Researcher: A tyrosine sits among glutamines and charged residues on a helix of our target, a phosphohydrolase from Hyphomicrobiales.

The target sequence is: MQTLRGRMIDMVDPTPAEVDFRELADTLSTVNRYCGAALKPVSVALHTIIAFEAARDEVKPLVLLHDAHEARIGDITTPTKLALCEIAGMYPGGRVLMQQVLYEIARRHDRAIHTAAGLPLPTSAQHDEIKRADIIALRTERRDFLSPCAKAWAPDIEAAAPLRKVYRLRAAFDIADELYALFRAYLPALANASIGA

The starting minibinder, 89 residues long, is: GELRKLFKKFLKELKKYKDKEKIILVIVNFFVELHKIVDDKEFIKELEDVMMEYFKEADATSDEKDIRKALKKRVKKLKKLIEEYIKNQ

The two are predicted to dock like this:
């Protein structure tokens, strides 16, 4: 796959050397959530900033990276993943295999990105904290960017309170600059390099 | 009969490997063989759901102890569902 800056990425076996965090921030600012089904375009970069603000301090660096693989493989929504698994069920063992293929492609990109950032992959407890921040971000985005819907979402989403801050649309480059500044401040590999420069 | 024998073989195969990729293949092969001897699609889907939950749990952690604990838990549930199915035949 060719990246925003014309570099080639191995989609099967991505490496840390291929990771450019300026490029990730720029690309994530142009990848839209909800398959574009929002009143206004909500980028993965904007979502990441909102989730970062919702996160507890000890997981903030991990939250910055939790959807970074979507710069490479796109935002494959949960309903789409579920549909792929169900359709794969026409083949014996296909539901389980498809679930694992979908997980494995994301995990390989996450491993490359986390290694380049100087972070381990999250523990089980850290995953729970990332999910909590993600749900708060989703609630905040629904309030600020999505059409009203009479049908309730999942109980954990409905139970979460949005952030008090109201978010507005901003130019993609402004969002990308903010995300990149957070990468430089919070990712160990970038924070150490900034100090040395 | 055949279902108990298949499950016993599956448990034996799971014990041979620690490598996640080989464990995935053992699990997939179990369902390939299950489809040859069981026609009850709802029962098969119920067992598939158990192993899909295993992968969700295993994929949420990098701690090998948690991954092994999740596998043991879900295999125990598979055994229970299989024994209940056989009892109700």
């Amino acid at each position: 796959m060719q990246t925003l800056r014309g570099r080639m990425i191995d989609m099967v076996d991505p490496t840390p050397a291929e990771v450019d965090f300026r490029e990730l921030a720029d690309t994530l600012s142009t990848v839209n959530r909800y398959c574009g089904a929002a009143l206004k375009p909500v980028s993965v970069a904007l979502h990441t900033i909102i989730a970062f603000e919702a996160a507890r301090d000890e997981v903030k660096p991990l939250v910055l990276l939790h959807d970074a693989h979507e710069a490479r493989i796109g935002d494959i929504t949960t309903p789409t993943k579920l549909a792929l698994c169900e359709i794969a069920g026409m083949y014996p063992g296909g539901r389980v295999l498809m679930q694992q293929v979908l997980y494995e492609i994301a995990r390989r990109h996450d491993r490359a990105i986390h290694t380049a950032a100087g972070l381990p992959l999250p523990t089980s407890a850290q995953h729970d904290e990332i999910k909590r921040a993600d749900i708060i971000a989703l609630r905040t985005e629904r309030r600020d960017f999505l059409s009203p819907c009479a049908k309730a979402w999942a109980p954990d989403i409905e139970a979460a309170a949005p952030l008090r801050k109201v978010y507005r649309l901003r130019a993609a480059f402004d969002i990308a600059d903010e995300l990149y500044a957070l990468f430089r401040a919070y990712l160990p590999a970038l924070a150490n390099a900034s100090i040395g420069a | 009969g055949e279902l108990r024998k298949l499950f016993k073989k599956f448990l034996k195969e799971l014990k041979k490997y620690k490598d996640k990729e080989k464990i995935i293949l053992v699990i997939v092969n179990f369902f390939v063989e299950l489809h040859k001897i069981v026609d009850d699609k709802e029962f098969i889907k119920e067992l598939e759901d158990v192993m899909m939950e295993y992968f969700k749990e295993a994929d949420a952690t990098s701690d090998e102890k948690d991954i092994r604990k999740a596998l043991k838990k879900r295999v125990k549930k598979l055994k229970k569902l299989i024994e209940e199915y056989i009892k109700n035949q």

How should I read the outcomes?

Modeller: All structures and binding effects here are computed and would need experiments to confirm them. Each candidate is compared with the working design, the best so far. Initially that is the starting binder, whose placement on the target is uncertain.

Researcher: What does E48K+F55W, in the binder's third helix, do?

Modeller: It ranks lower. One replacement reverses a charge and the other enlarges an aromatic side chain, but neither design docks reliably, so contacts cannot explain the result.

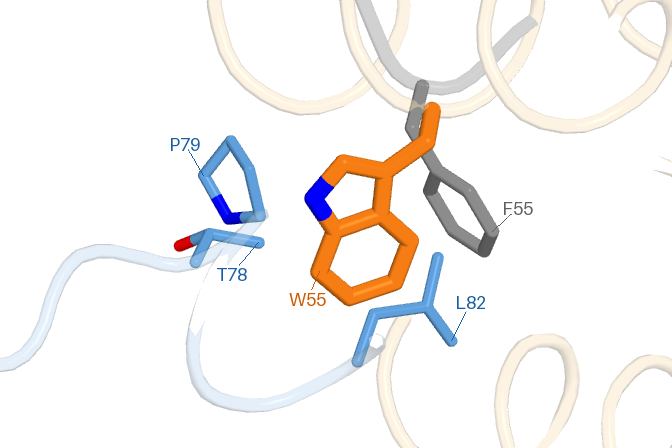
F55W near target Thr78, Pro79 and Leu82, with the old binder overlaid on the new pose, the old side chain gray, the new orange and target residues blue. Dashes in these pictures mark polar contacts in a single prediction; the text counts only contacts that most of the models share.

Researcher: And M52S, in the same helix?

Modeller: Predicted binding is reduced. Serine gives up methionine's long nonpolar chain, and the pose stays uncertain.

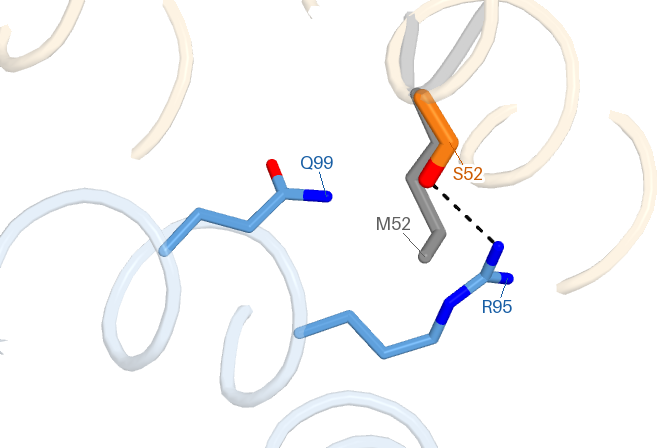
M52S near target Arg95 and Gln99, with the old binder overlaid on the new pose.

Researcher: What about E48R?

Modeller: This candidate ranks lower. The charge reversal now stands alone, hinting that an acid is preferred here, though there are no dependable contacts to check.

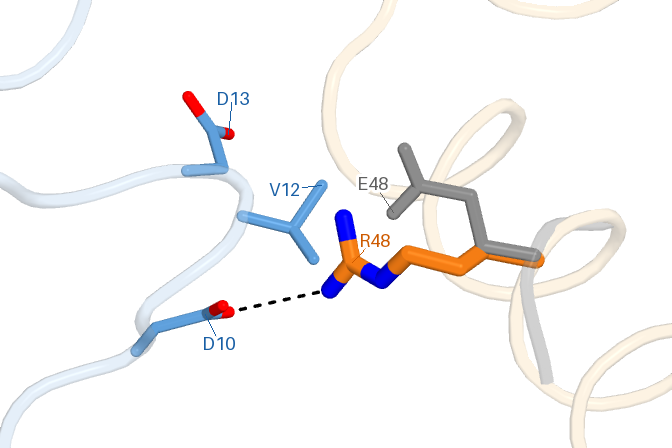
E48R near target Asp10, Val12 and Asp13, with the old binder overlaid on the new pose.

Researcher: How does V32L, in the second helix, fare?

Modeller: Predicted binding is essentially unchanged. A slightly larger hydrophobic side chain leaves the placement unresolved, and Val32 stays.

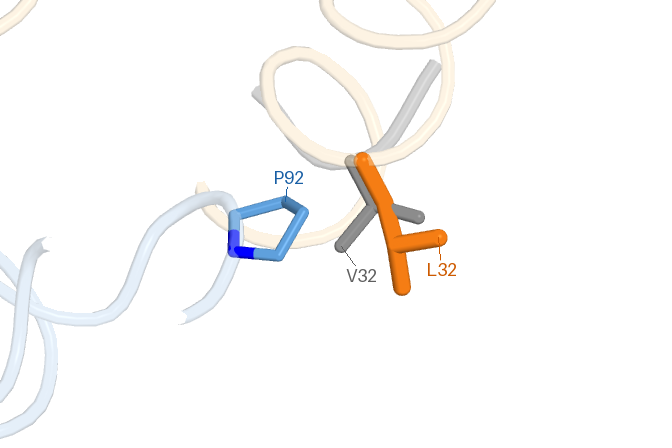
V32L beside target Pro92.

Researcher: Back in the third helix, what does M52W do?

Modeller: Predicted affinity decreases. A bulky, rigid ring replaces a flexible chain, but the model is too uncertain to show why that costs anything.

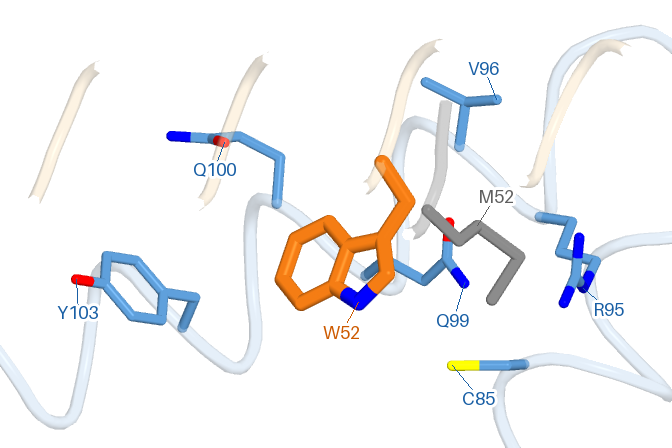
M52W with target Cys85, Arg95, Val96, Gln99, Gln100 and Tyr103.

Researcher: And E21Q+E48R?

Modeller: The pair ranks lower. It neutralizes an acid in the second helix and reverses one in the third. With no trustworthy pose, their roles are unclear.

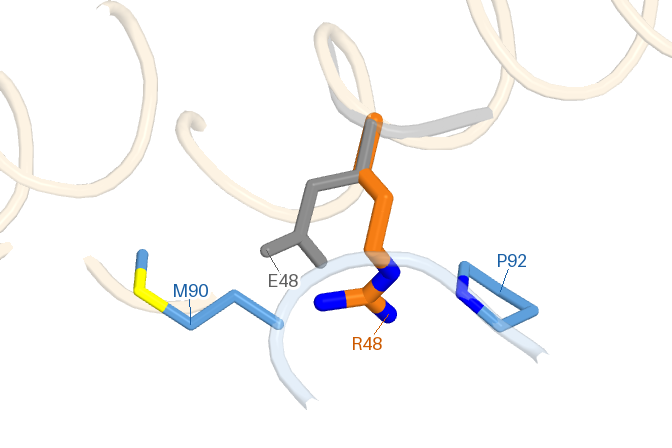
E48R near target Met90 and Pro92, with the old binder overlaid on the new pose.

Researcher: What happens with M52T?

Modeller: Predicted binding is reduced, and docking remains unsettled. Serine, threonine and tryptophan all trail methionine, suggesting that this position suits a long, flexible, nonpolar chain.

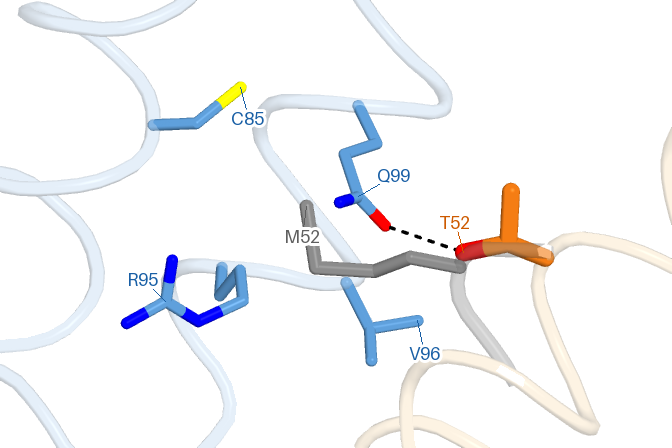
M52T with target Cys85, Arg95, Val96 and Gln99.

Researcher: What about K45R+F55V, both in the third helix?

Modeller: Predicted binding is greatly improved, and this becomes the working design. The binder now has a well-defined pose. Its Arg45 forms a salt bridge with target Glu86 and rests against target Arg95, despite their shared positive charge. Its Val55 nestles against target Gln99, Gln100 and Tyr103, the tyrosine you mentioned. Arginine may reach the acid better than lysine, and valine may fit where phenylalanine is too bulky, but neither replacement can be credited alone.

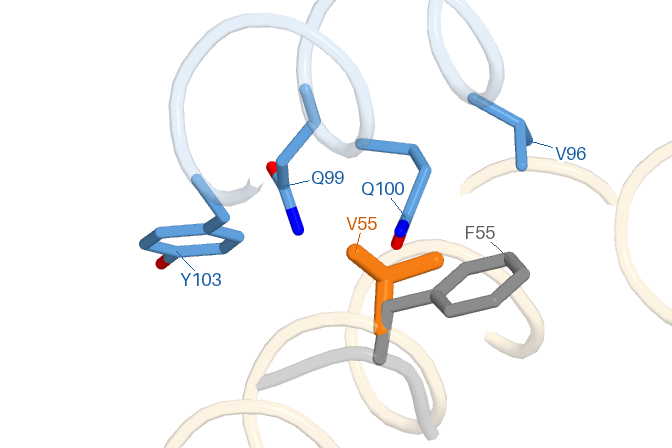
F55V with target Val96, Gln99, Gln100 and Tyr103.

Researcher: From there, what does V32F+R45Q do?

Modeller: It ranks far lower. Binder Val32 only grazes target Pro92, whereas phenylalanine lies against it. Gln45 still touches target Arg95 but loses the salt bridge to Glu86. Elsewhere, binder Glu21 loses its salt bridge to target Arg108, and binder Ala60 its contact with target His127. The lost charge pairs are a plausible cause, though the added ring could also contribute. Val32 and Arg45 stay.

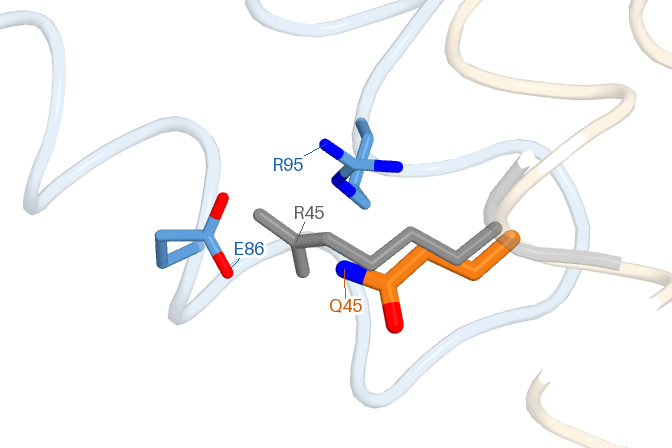
R45Q with target Glu86 and Arg95.

Researcher: How about D59Y, at the end of the third helix?

Modeller: Predicted affinity increases, so Tyr59 joins the working design. The aspartate touches target Tyr103 and forms a salt bridge with Arg107. Tyrosine gives up that bridge but spreads across target Gln100, Tyr103, Glu104 and Arg107, hydrogen bonding to Glu104. A broad ring with a polar tip probably suits these long polar side chains.

Other contacts shift too. Binder Lys20 gains a backbone hydrogen bond with target Gln100, and binder Ile24 meets target Val96 and Leu97. Binder Val28 and Glu48 lose their packing against target Leu97 and Arg95, respectively.

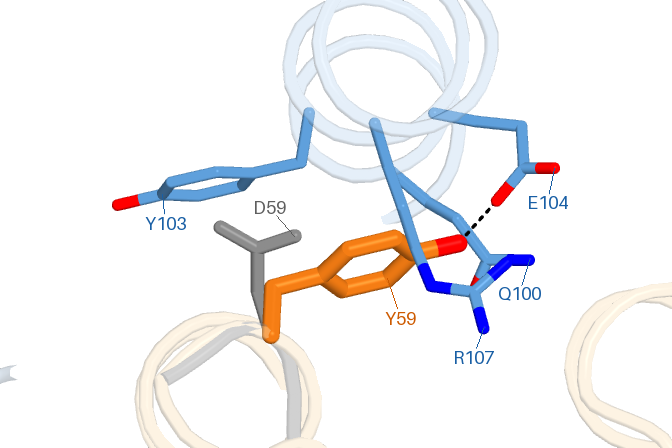
D59Y with target Gln100, Tyr103, Glu104 and Arg107.

Researcher: And Y59W+A60K, extending into the following loop?

Modeller: That candidate ranks lower and is set aside. Tryptophan covers the same target residues as tyrosine but lacks its hydrogen bond to Glu104. Lys60 keeps alanine's contact with target His127 and adds a salt bridge to Asp128. Binder Met52 and Ser62 gain hydrogen bonds to target Gln99 and Arg107, while the recent Lys20 and Ile24 contacts disappear. Losing the tyrosine hydroxyl may outweigh the gains, or the loop may accommodate lysine poorly.

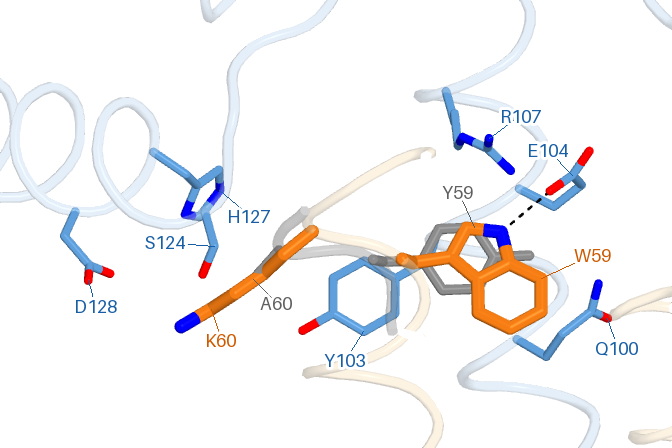
Y59W+A60K with target Gln100, Tyr103, Glu104, Arg107, His127 and Asp128.

Researcher: What does E48I do?

Modeller: Predicted affinity decreases sharply. In the working design, binder Glu48 forms a salt bridge with target Arg95. Isoleucine has no charge to offer, and the binder no longer docks reliably.

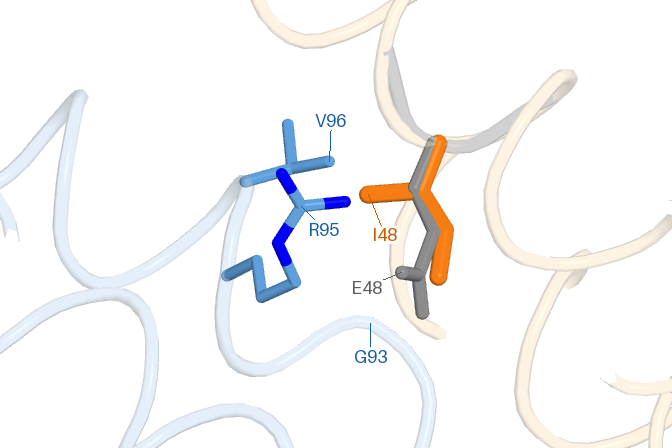
E48I near target Gly93, Arg95 and Val96, with the variant overlaid on the earlier design's pose.

Researcher: And the smaller E48V?

Modeller: It also ranks far lower, again without a dependable pose, so Glu48 stays. Both branched residues remove the acid and favor helices less than glutamate. Since arginine also fares worse here in the starting binder, negative charge is the likelier common thread. It may help offset the repulsion between binder Arg45 and target Arg95.

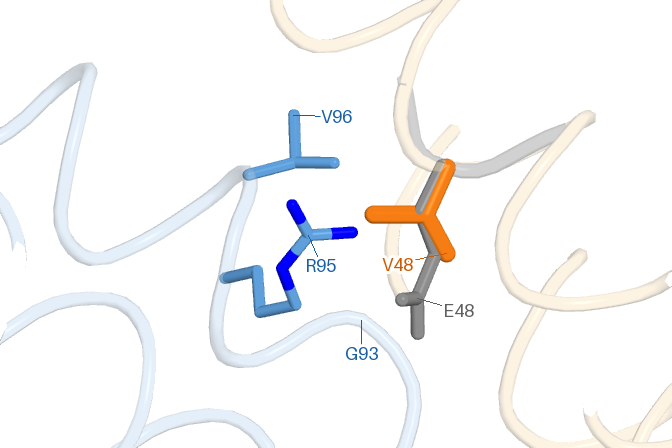
E48V near target Gly93, Arg95 and Val96, with the variant overlaid on the earlier design's pose.

Researcher: What about K20Q, in the second helix?

Modeller: Predicted binding is improved, and Gln20 is carried forward. Lysine has a backbone hydrogen bond with target Gln100 but puts a positive charge near target Arg107. Glutamine hydrogen bonds to Gln100 and lies against it without that repulsion, which may explain the gain. Binder Ile24 loses contact with target Val96 and Leu97, but Glu48 settles against target Arg95 again. Binder Met52 gains a backbone hydrogen bond with target Gln99, and Tyr59 a hydrogen bond to target Gln100.

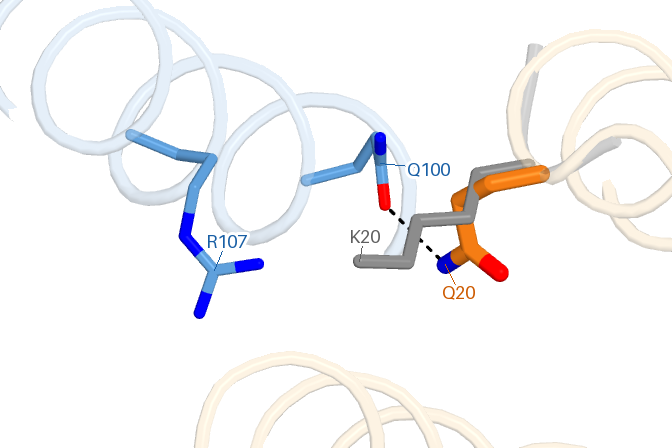
K20Q with target Gln100 and Arg107.

Researcher: How does A60L, in the loop, fare?

Modeller: It ranks lower, so Ala60 stays. Alanine only brushes target Thr123, Ser124 and His127. Leucine makes fuller contact with His127, but target Gln100 loses its packing with binder Gln20 and its hydrogen bond with Tyr59. Binder Glu21 also moves away from the like-charged target Glu104, apparently too little compensation. A larger residue here may shift the binder, which would also fit the candidate carrying Lys60.

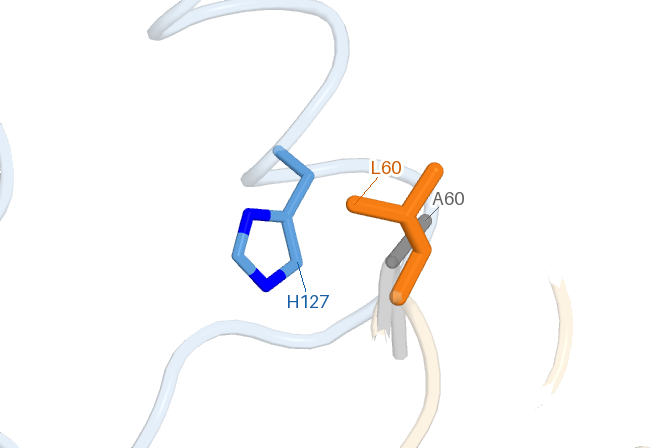
A60L beside target His127.

Researcher: Which design is best overall?

Modeller: The one carrying K20Q+K45R+F55V+D59Y, which ranks far higher than the start and has a confidently predicted interface.

Its sequence is: GELRKLFKKFLKELKKYKDQEKIILVIVNFFVELHKIVDDKEFIRELEDVMMEYVKEAYATSDEKDIRKALKKRVKKLKKLIEEYIKNQ

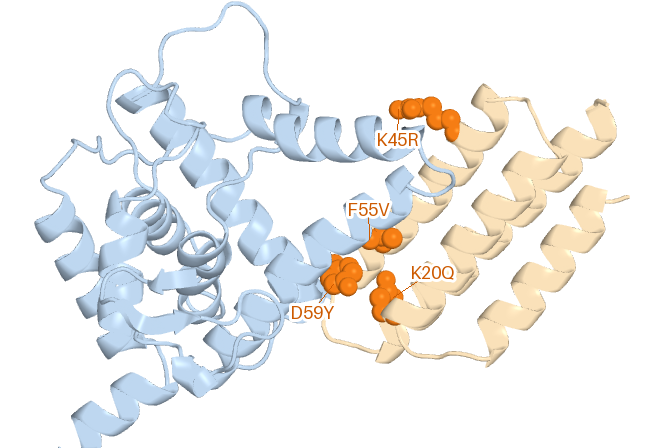
The final complex, with the target pale blue, the binder pale orange and the side chains of K20Q+K45R+F55V+D59Y as orange spheres.

Researcher: So what does this target want from a binder?

Modeller: The predictions favor an interface carried mainly by the binder's third helix. At one end are charge pairs: binder Arg45 with target Glu86, and binder Glu48 and Asp49 with target Arg95. The middle takes moderately sized nonpolar side chains, with flexible Met52 against target Cys85, Arg95, Val96 and Gln99, and compact Val55 beside target Tyr103. Arg45 and Val55 are supported as a pair. At the other end, Tyr59 supplies a ring that can also hydrogen bond to target Gln100 and Glu104.

On the second helix, the predictions favor neutral, polar Gln20 against target Gln100, while Glu21 pairs with target Arg108. In the loop they favor a small residue at 60, with binder Thr61 and Ser62 making hydrogen bonds nearby.

They argue against removing the acid at 48, putting short polar or bulky aromatic residues at 52, enlarging 60, or leaving a positive charge at 20 near target Arg107. An added contact is worth judging by what it costs elsewhere in the interface.